Side-chain replacements in a nanobody against superoxide dismutase

The site on superoxide dismutase considered here poses a problem of mixed chemistry. Its helices and loops set aromatic and aliphatic side chains among histidines, amides and charged groups, so a binder has to cover nonpolar surface without stranding polar atoms away from water. All structures and binding effects described here are computed, not measured.

Target sequence: MAPVTEQNAGRASTETRHTLPPLPYDFAALEPYIDAQTMQIHHDKHHQAYITNLNNALNKHPELFDKSLEELLRGINSIPEDIRTTVRNNGGGHHNHSLFWTIMAPAGNGGGGEPSAKLADGIKRTFGEFAKLKEQLSNAATTHFGSGWGWLTVANGKLEIGSRPNQDSPVMDGKVPILGVDVWEHAYYLKYQNRRPDYVTAWWNVVNWDEVARRYAAAL

Starting nanobody sequence: EVQLVESGGGVVQPGGSLRLSCAASGFELDIYATYWYRQAAGIERELIASINFFDITEYVDSVKGRFTISRDNSENTMYLQMNSLRAEDTGLYYCAKPFDDFGFRFGGVRLGDLVWGQGTLVTVSS

Predicted complex (target, then binder):
Amino acid sequence: MAPVTEQNAGRASTETRHTLPPLPYDFAALEPYIDAQTMQIHHDKHHQAYITNLNNALNKHPELFDKSLEELLRGINSIPEDIRTTVRNNGGGHHNHSLFWTIMAPAGNGGGGEPSAKLADGIKRTFGEFAKLKEQLSNAATTHFGSGWGWLTVANGKLEIGSRPNQDSPVMDGKVPILGVDVWEHAYYLKYQNRRPDYVTAWWNVVNWDEVARRYAAAL
Amino acid sequence: EVQLVESGGGVVQPGGSLRLSCAASGFELDIYATYWYRQAAGIERELIASINFFDITEYVDSVKGRFTISRDNSENTMYLQMNSLRAEDTGLYYCAKPFDDFGFRFGGVRLGDLVWGQGTLVTVSS
């Protein structure tokens, strides 16, 4: 990404700071699969906190506001050591959640169903059938020990499934995340308690496959 | 600057009551799961109570029914009401919050991943 203009170089300002992307639907729109209170707190409080912490860290090295969020994460090992862990965790949190809101939609109104277009073809080539993708990604998310995310990524034009701890982003390893499921307890515990598998099962009903397909095509 | 400041400790007889306060600054208390720990002399800190961002509370068995954790978000302050105090409740009481995690449940955060207050001493003696 090109550097910012001379006027904002070396300055922290609200116009260059990272900001909370709007939720693309109402807080209750993913009911009954993800409860409205969780969506409100998860978006308005927790995602905002990642952004606030990220911006505070970047204020110590204001030239880093010239980099996009993805550039920061791809270059995580080059981030000054005094803020590196904070940027990893909070930049990762910001990136992961920005994706998360967009790859979900209300069931029956953009959410649920099956992948289409080139993504459906890619899934068939890689996993044999859509049901196998669901099985493998659900297993990665459900069996991930501790806080983290289950991921479907593109690397060298190929679909891959895995999990990552905490807020680590596949971008930090040069991979492109196209679908993720948040398995931190803050994402599901109010409705599902210790039943992470029930949450993951329910989550498939709100996956926005059109958005996932768009991200897949862009990653090729 | 993130700070947690405990107060309300003191000397009390067995069967008595105390209320501890944990004043938070530099962050909004209600975003996090937050915790009370206690430390008897020569022993590792013990998690005794938690409250999370949905107001769900949990307790170690030894204090259930006697201690109540609560929070006043307008004062950005967490409390521990301690009733029916026993000699084994003597110790230094700390409030804590996760450093990079929001937390959620009882015992889900390692001691090294917490931000601590300075502690307040509770002595239960006849």

Numbering runs sequentially along each chain and follows no antibody scheme. Each design is made from the best design so far and compared with it.

The first design changes Phe102 to Pro in the binder's CDR3 loop, where the phenyl ring lies against target His46, Ala49 and Tyr50. This variant is predicted to bind far less tightly than the starting nanobody and is dropped. No reliable bound arrangement emerges. Proline removes the ring and restricts the backbone, and either change could be responsible.

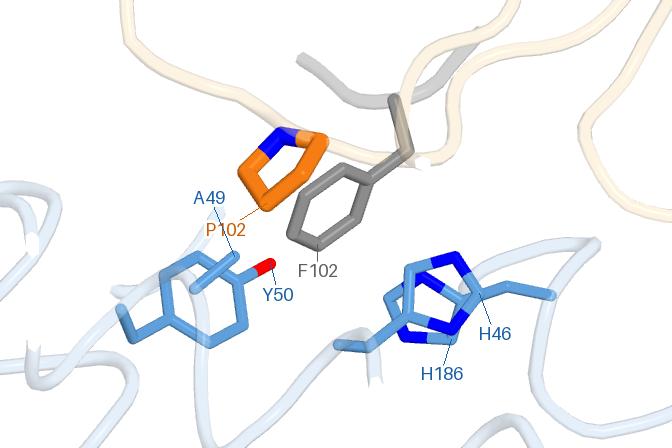
Phe102 to Pro, with the old side chain in gray, the new one in orange, and target His46, Ala49, Tyr50 and His186 in blue. In every panel, a dashed line is a polar contact in that particular model; the discussion ignores those that don't recur across predictions.

The next design combines Phe102 to Val with Phe104 to Leu. Phe102 covers the target patch around His46, while Phe104, also in CDR3, meets target Glu185 and Tyr189. The modelled complex seems much more loosely bound, and neither replacement is kept. The binder's placement is uncertain. Smaller aliphatic groups may fail to fill in for the rings, although the two effects cannot be separated.

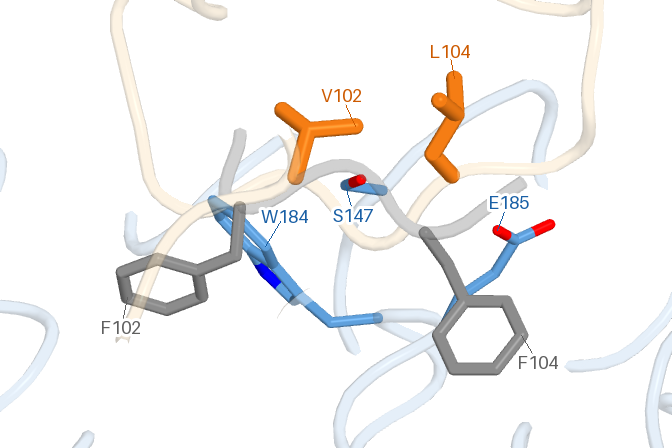
Phe102 to Val and Phe104 to Leu, with the earlier binder laid onto the new pose near target Ser147, Trp184 and Glu185.

Leu111 to Arg alters a CDR3 residue that has no steady contact with the target. Its predicted effect on binding is favorable, and this becomes the best design so far. Arg111 makes no lasting contact either, so the interface contacts do not explain the gain.

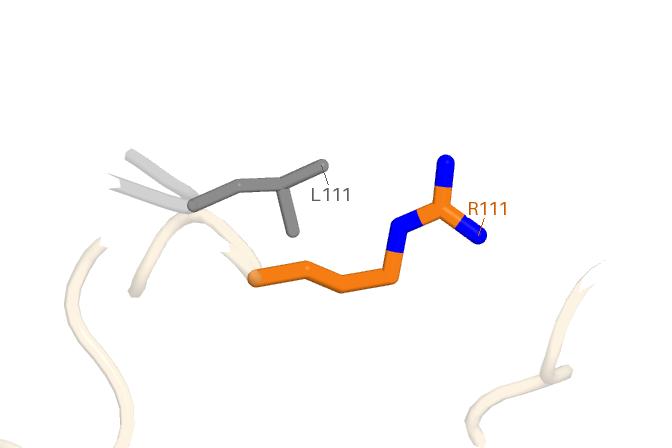
Leu111 to Arg, with no target residue close enough to be drawn.

Phe54 to Ile is then paired with Phe104 to Leu. Phe54, in CDR2, rests on target Gln37, Thr38, Ile41 and Leu190, and Phe104 on target Glu185 and Tyr189. In computed binding, this variant is severely impaired, and it is set aside. It has no dependable pose from which to read contacts. Both new side chains are hydrophobic, which suggests that size or ring shape matters at one or both positions.

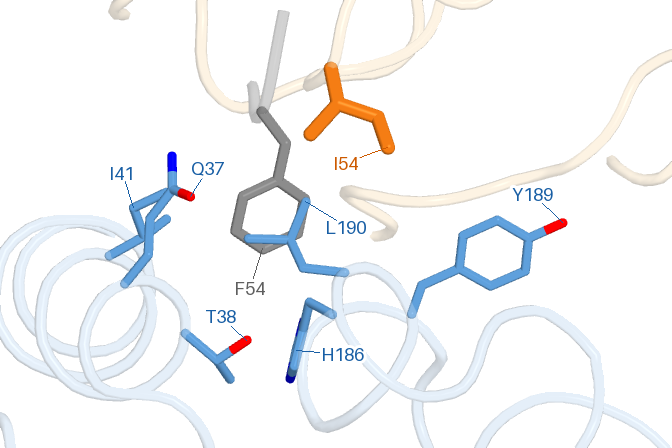
Phe54 to Ile, shown with target Gln37, Thr38, Ile41 and Leu190.

Another design changes Phe99 to Ala and Asp101 to Gly in CDR3. Phe99 has no regular partner on the target, and Asp101 only grazes target Trp184. The complex is expected to form more readily, and both replacements are carried forward with Arg111. Ala99 still lacks a partner and Gly101 remains marginal at Trp184, but binder Phe104 now reaches target Leu190. Trimming the loop may let it settle differently, though neither replacement can be credited alone.

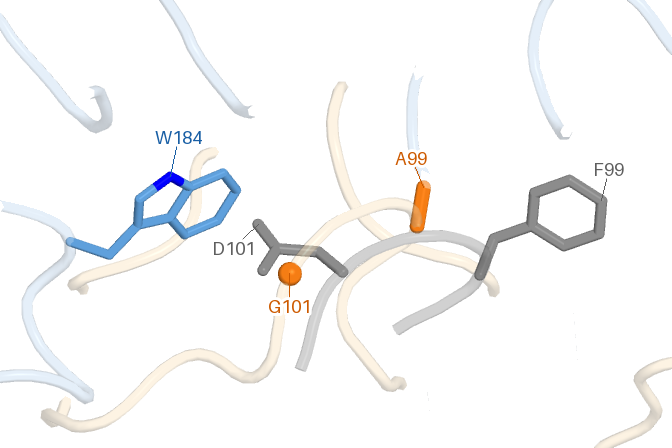
Asp101 to Gly and Phe99 to Ala, shown with target Trp184.

Arg105 to Ile replaces a CDR3 residue that forms a salt bridge with target Glu185 and leans on target Tyr189. The binder's predicted hold is weaker, so arginine stays. Ile105 touches target Tyr189 and Leu190, while binder Phe104 leaves those residues for Glu185 and binder Ile31 picks up target Ala49. The rearranged packing apparently does not repay the loss of the charge pair.

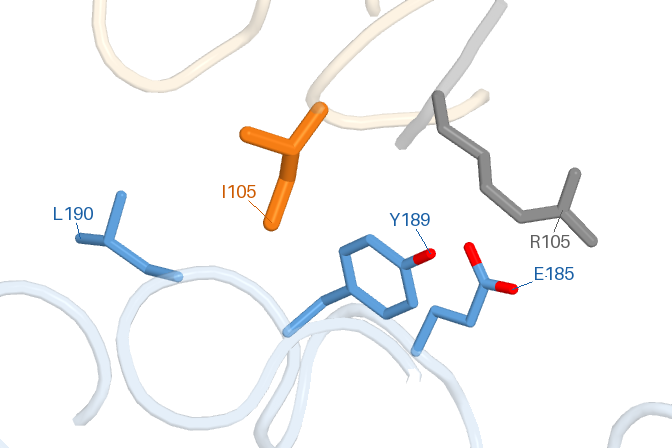
Arg105 to Ile, shown with target Glu185, Tyr189 and Leu190.

Arg105 to Leu puts a different aliphatic group in place of the same partner of target Glu185 and Tyr189. This variant is expected to bind less tightly than the best design so far and is not retained. Leu105 keeps the Tyr189 contact, and binder Phe104 trades target Leu190 for Glu185. Since both isomers fall short, the missing salt bridge is a likelier cause than the branching of the side chain.

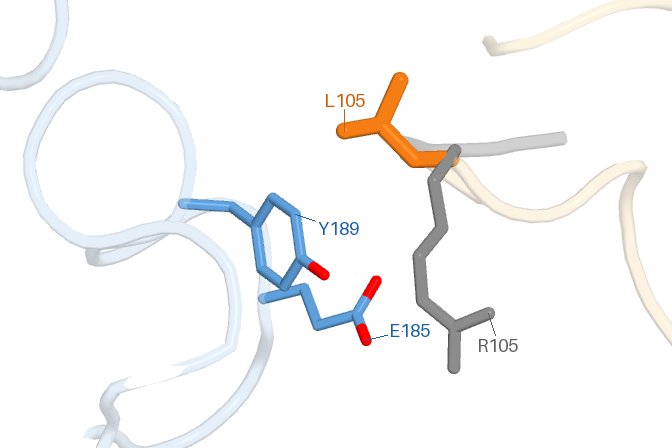
Arg105 to Leu, shown with target Glu185 and Tyr189.

In CDR1, Ile31 to Arg changes a residue that lies against target Lys45 and makes a backbone hydrogen bond to target His46. The modelled complex seems about as tightly bound, and Ile31 stays. Arg31 preserves both interactions and adds target Ala49, while binder Phe104 loses target Leu190. The tolerance may arise because a backbone hydrogen bond needs no particular side chain.

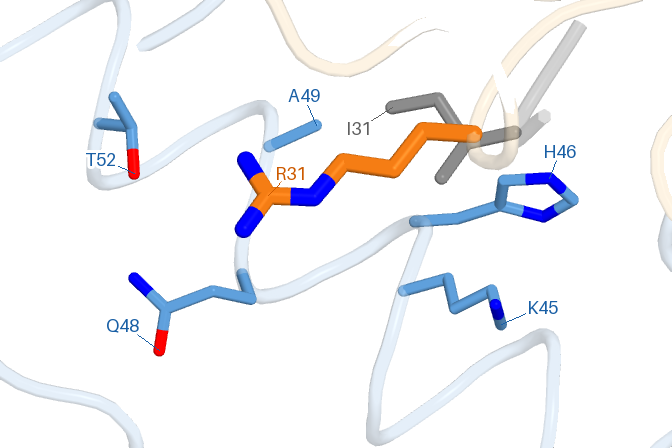
Ile31 to Arg, shown with target Lys45, His46 and Ala49.

The following design joins Phe54 to Pro with Gly103 to Lys. Phe54 sits on target Gln37, Ile41 and Leu190, whereas Gly103 in CDR3 has no consistent contact. The computed effect on binding is strongly unfavorable, and the pair is discarded. The binder can no longer be placed with confidence. Loss of the ring, distortion of CDR2 by proline and loss of glycine's flexibility in CDR3 are all possible causes.

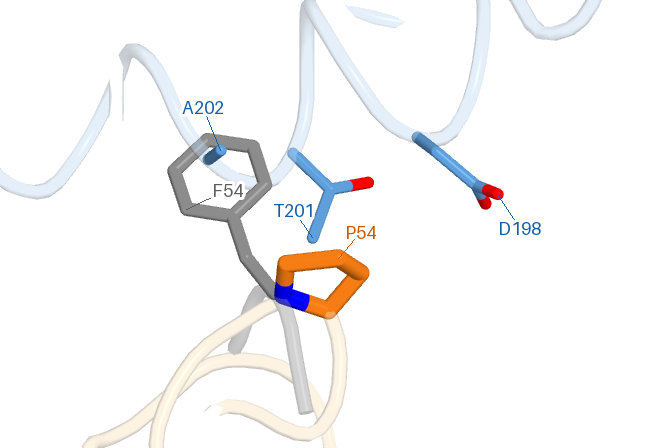
Phe54 to Pro, with the earlier binder laid onto the new pose near target Asp198, Thr201 and Ala202.

Phe102 to Asn substitutes a small amide for the ring that contacts target His46, Ala49, Tyr50 and, at this stage, His186. Predicted binding is greatly impaired, so Phe102 remains. No trustworthy pose is found. Asparagine does not lock the backbone as proline does, so their similar results point to the loss of the large nonpolar ring as the common cause.

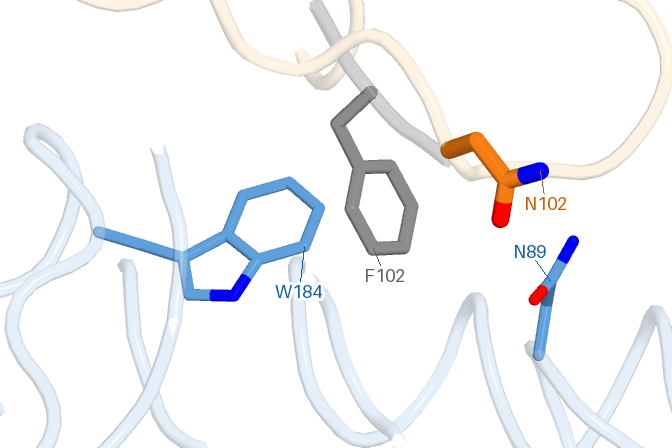
Phe102 to Asn, with the earlier binder laid onto the new pose near target Asn89 and Trp184.

Arg105 to Asn places a neutral polar group where arginine engages target Glu185 and Tyr189. The complex is predicted to form less readily, and the replacement is dropped. Asn105 has no steady contact, binder Phe53 loses target Ile41, and binder Phe104 loses target Leu190. Polarity alone seems insufficient without arginine's reach and positive charge.

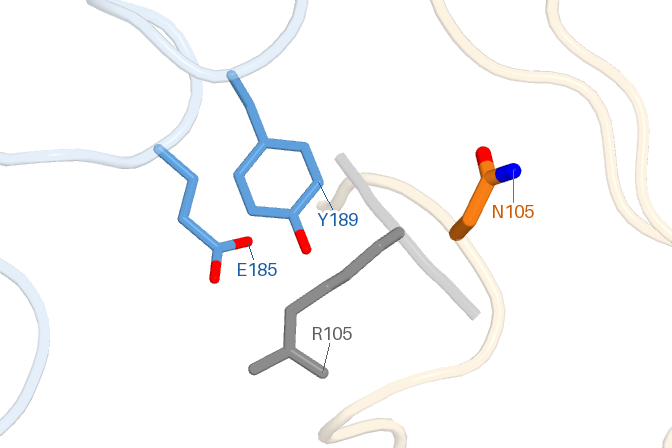
Arg105 to Asn, shown with target Glu185 and Tyr189.

Asp100 to Tyr changes a CDR3 residue that, in the best design so far, only brushes target Asn89 and Trp184. The binder's modelled hold is stronger, and Tyr100 is carried forward. It lies against target Asn89, Asn166, Gln167 and Trp184 and forms a hydrogen bond with the Gln167 backbone. Tyrosine probably suits this partly polar patch because its ring spans a gap that aspartate cannot, while its hydroxyl can still pair with polar atoms.

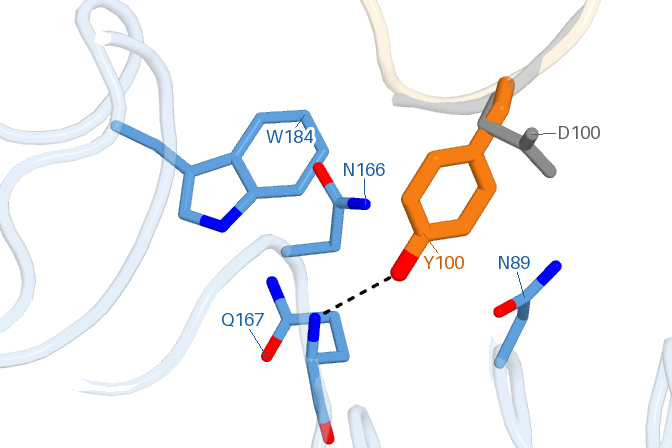
Asp100 to Tyr, shown with target Asn89, Asn166, Gln167 and Trp184.

Ile31 to Val shortens the CDR1 residue that touches target Lys45 and makes the backbone hydrogen bond to target His46. This variant is predicted to bind more tightly and becomes the best design so far. Val31 keeps both interactions. Elsewhere, binder Phe54 gains target Thr38, and binder Tyr100 loses its packing against target Gln167 but retains the hydrogen bond. The smaller residue may allow a subtle reseating, but its own contacts do not explain the gain.

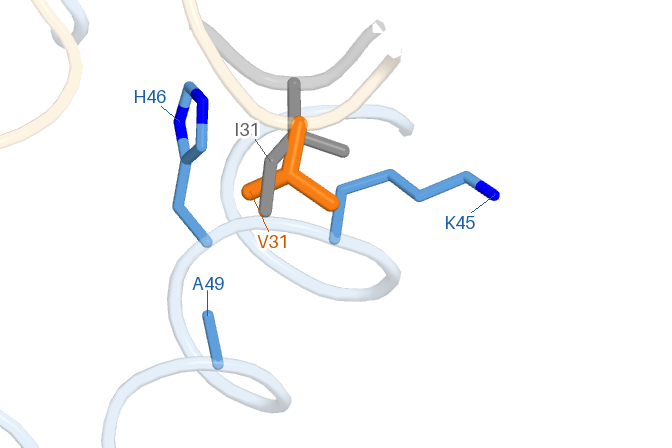
Ile31 to Val, shown with target Lys45, His46 and Ala49.

Phe54 to Tyr is next combined with Arg105 to Gly. Phe54 covers target Gln37, Thr38, Ile41 and Leu190, and Arg105 pairs with target Glu185 while lying along Tyr189. The computed complex seems far more loosely bound, and neither replacement is kept. Tyr54 retains the old partners except Thr38, Gly105 makes no stable contact, and binder Phe53 loses target His186. The missing salt bridge probably contributes, but the added hydroxyl or glycine's flexibility may also carry a cost.

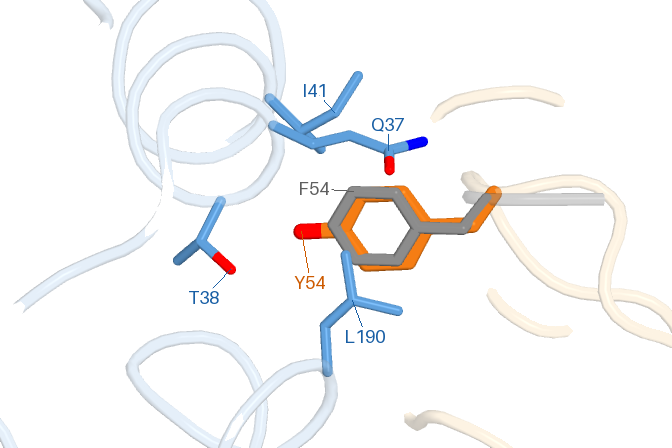
Phe54 to Tyr, shown with target Gln37, Thr38, Ile41 and Leu190.

A further design changes Phe102 to Pro and Arg105 to Ala. The ring contacts target His46, Ala49, Tyr50 and His186, and the arginine contacts target Glu185 and Tyr189. The predicted effect on binding is highly unfavorable, and the design is set aside. Its bound geometry is unresolved. Pro102 caused a large loss by itself in the starting nanobody and could account for this one, leaving alanine's share unknown.

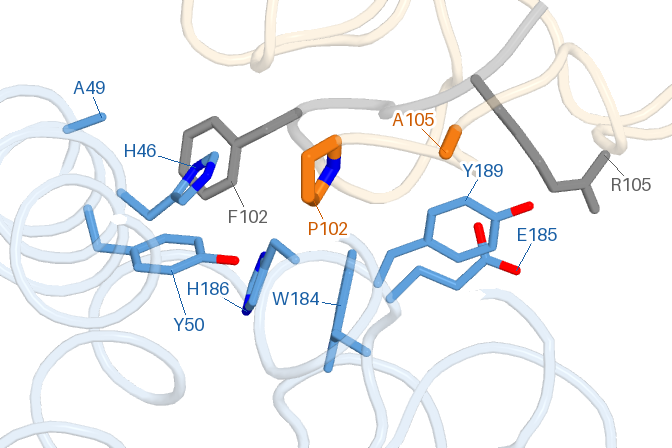
Phe102 to Pro and Arg105 to Ala, shown with target His46, Ala49, Tyr50, Glu185, His186 and Tyr189.

Val31 to Ile is paired with Tyr100 to Asn. Val31 engages target Lys45 and His46, while Tyr100 rests on target Asn89, Asn166 and Trp184 and bonds to the Gln167 backbone. In modelled binding, the variant is impaired, so Val31 and Tyr100 stay. Ile31 keeps valine's contacts, but Asn100 makes only a hydrogen bond to Asn89. Binder Asp30 loses its salt bridge with Lys45 and binder Phe54 loses target Thr38, although binder Arg105 gains a hydrogen bond to target Tyr189. Both replacements plausibly contribute, since each removes a residue that helped when introduced alone.

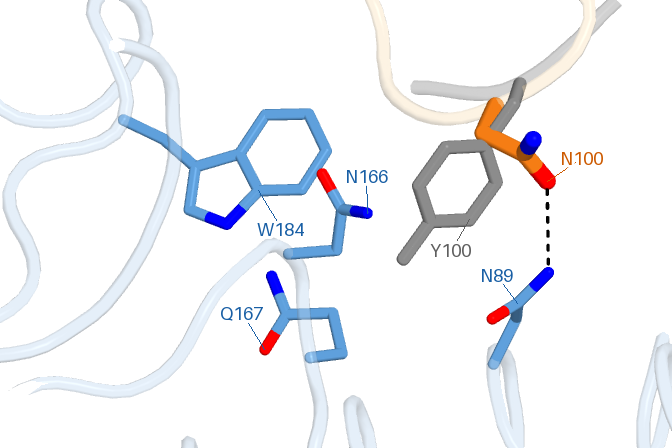
Tyr100 to Asn, shown with target Asn89, Asn166, Gln167 and Trp184.

The best design overall carries Ile31 to Val, Phe99 to Ala, Asp100 to Tyr, Asp101 to Gly and Leu111 to Arg. It is predicted to bind far better than the starting nanobody, and its interface is modelled with confidence.

Final nanobody sequence: EVQLVESGGGVVQPGGSLRLSCAASGFELDVYATYWYRQAAGIERELIASINFFDITEYVDSVKGRFTISRDNSENTMYLQMNSLRAEDTGLYYCAKPAYGFGFRFGGVRRGDLVWGQGTLVTVSS

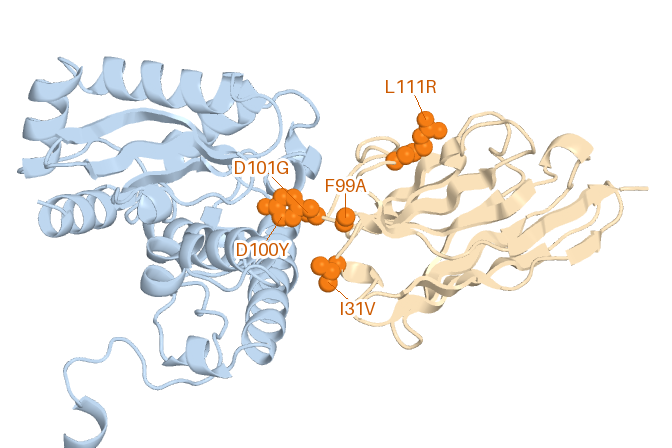
The whole final complex, with the target in pale blue, the binder in pale orange and the side chains that differ from the start as orange spheres.

For this target, the predictions favor a binder with a cluster of aromatic rings supported by charge pairs. The clearest preferences are for Phe102 against target His46, Ala49, Tyr50 and His186, for Tyr100 reaching target Trp184 and the Gln167 backbone, and for the long, positive Arg105 beside target Glu185. Phe54 near target Ile41 and Phe104 on target Tyr189 and Leu190 also appear worth keeping, although each was replaced only alongside another residue. Binder Phe53 adds aromatic packing and binder Asp30 pairs with target Lys45, but neither was varied. At binder position 31, valine is preferred to isoleucine, with the backbone hydrogen bond to target His46 intact. Arg111 and the combination of Ala99 and Gly101 are favored despite little or no direct contact. The predictions argue against exchanging the interface phenylalanines for proline or smaller side chains, and against giving up Arg105 for a neutral residue, whether hydrophobic or polar.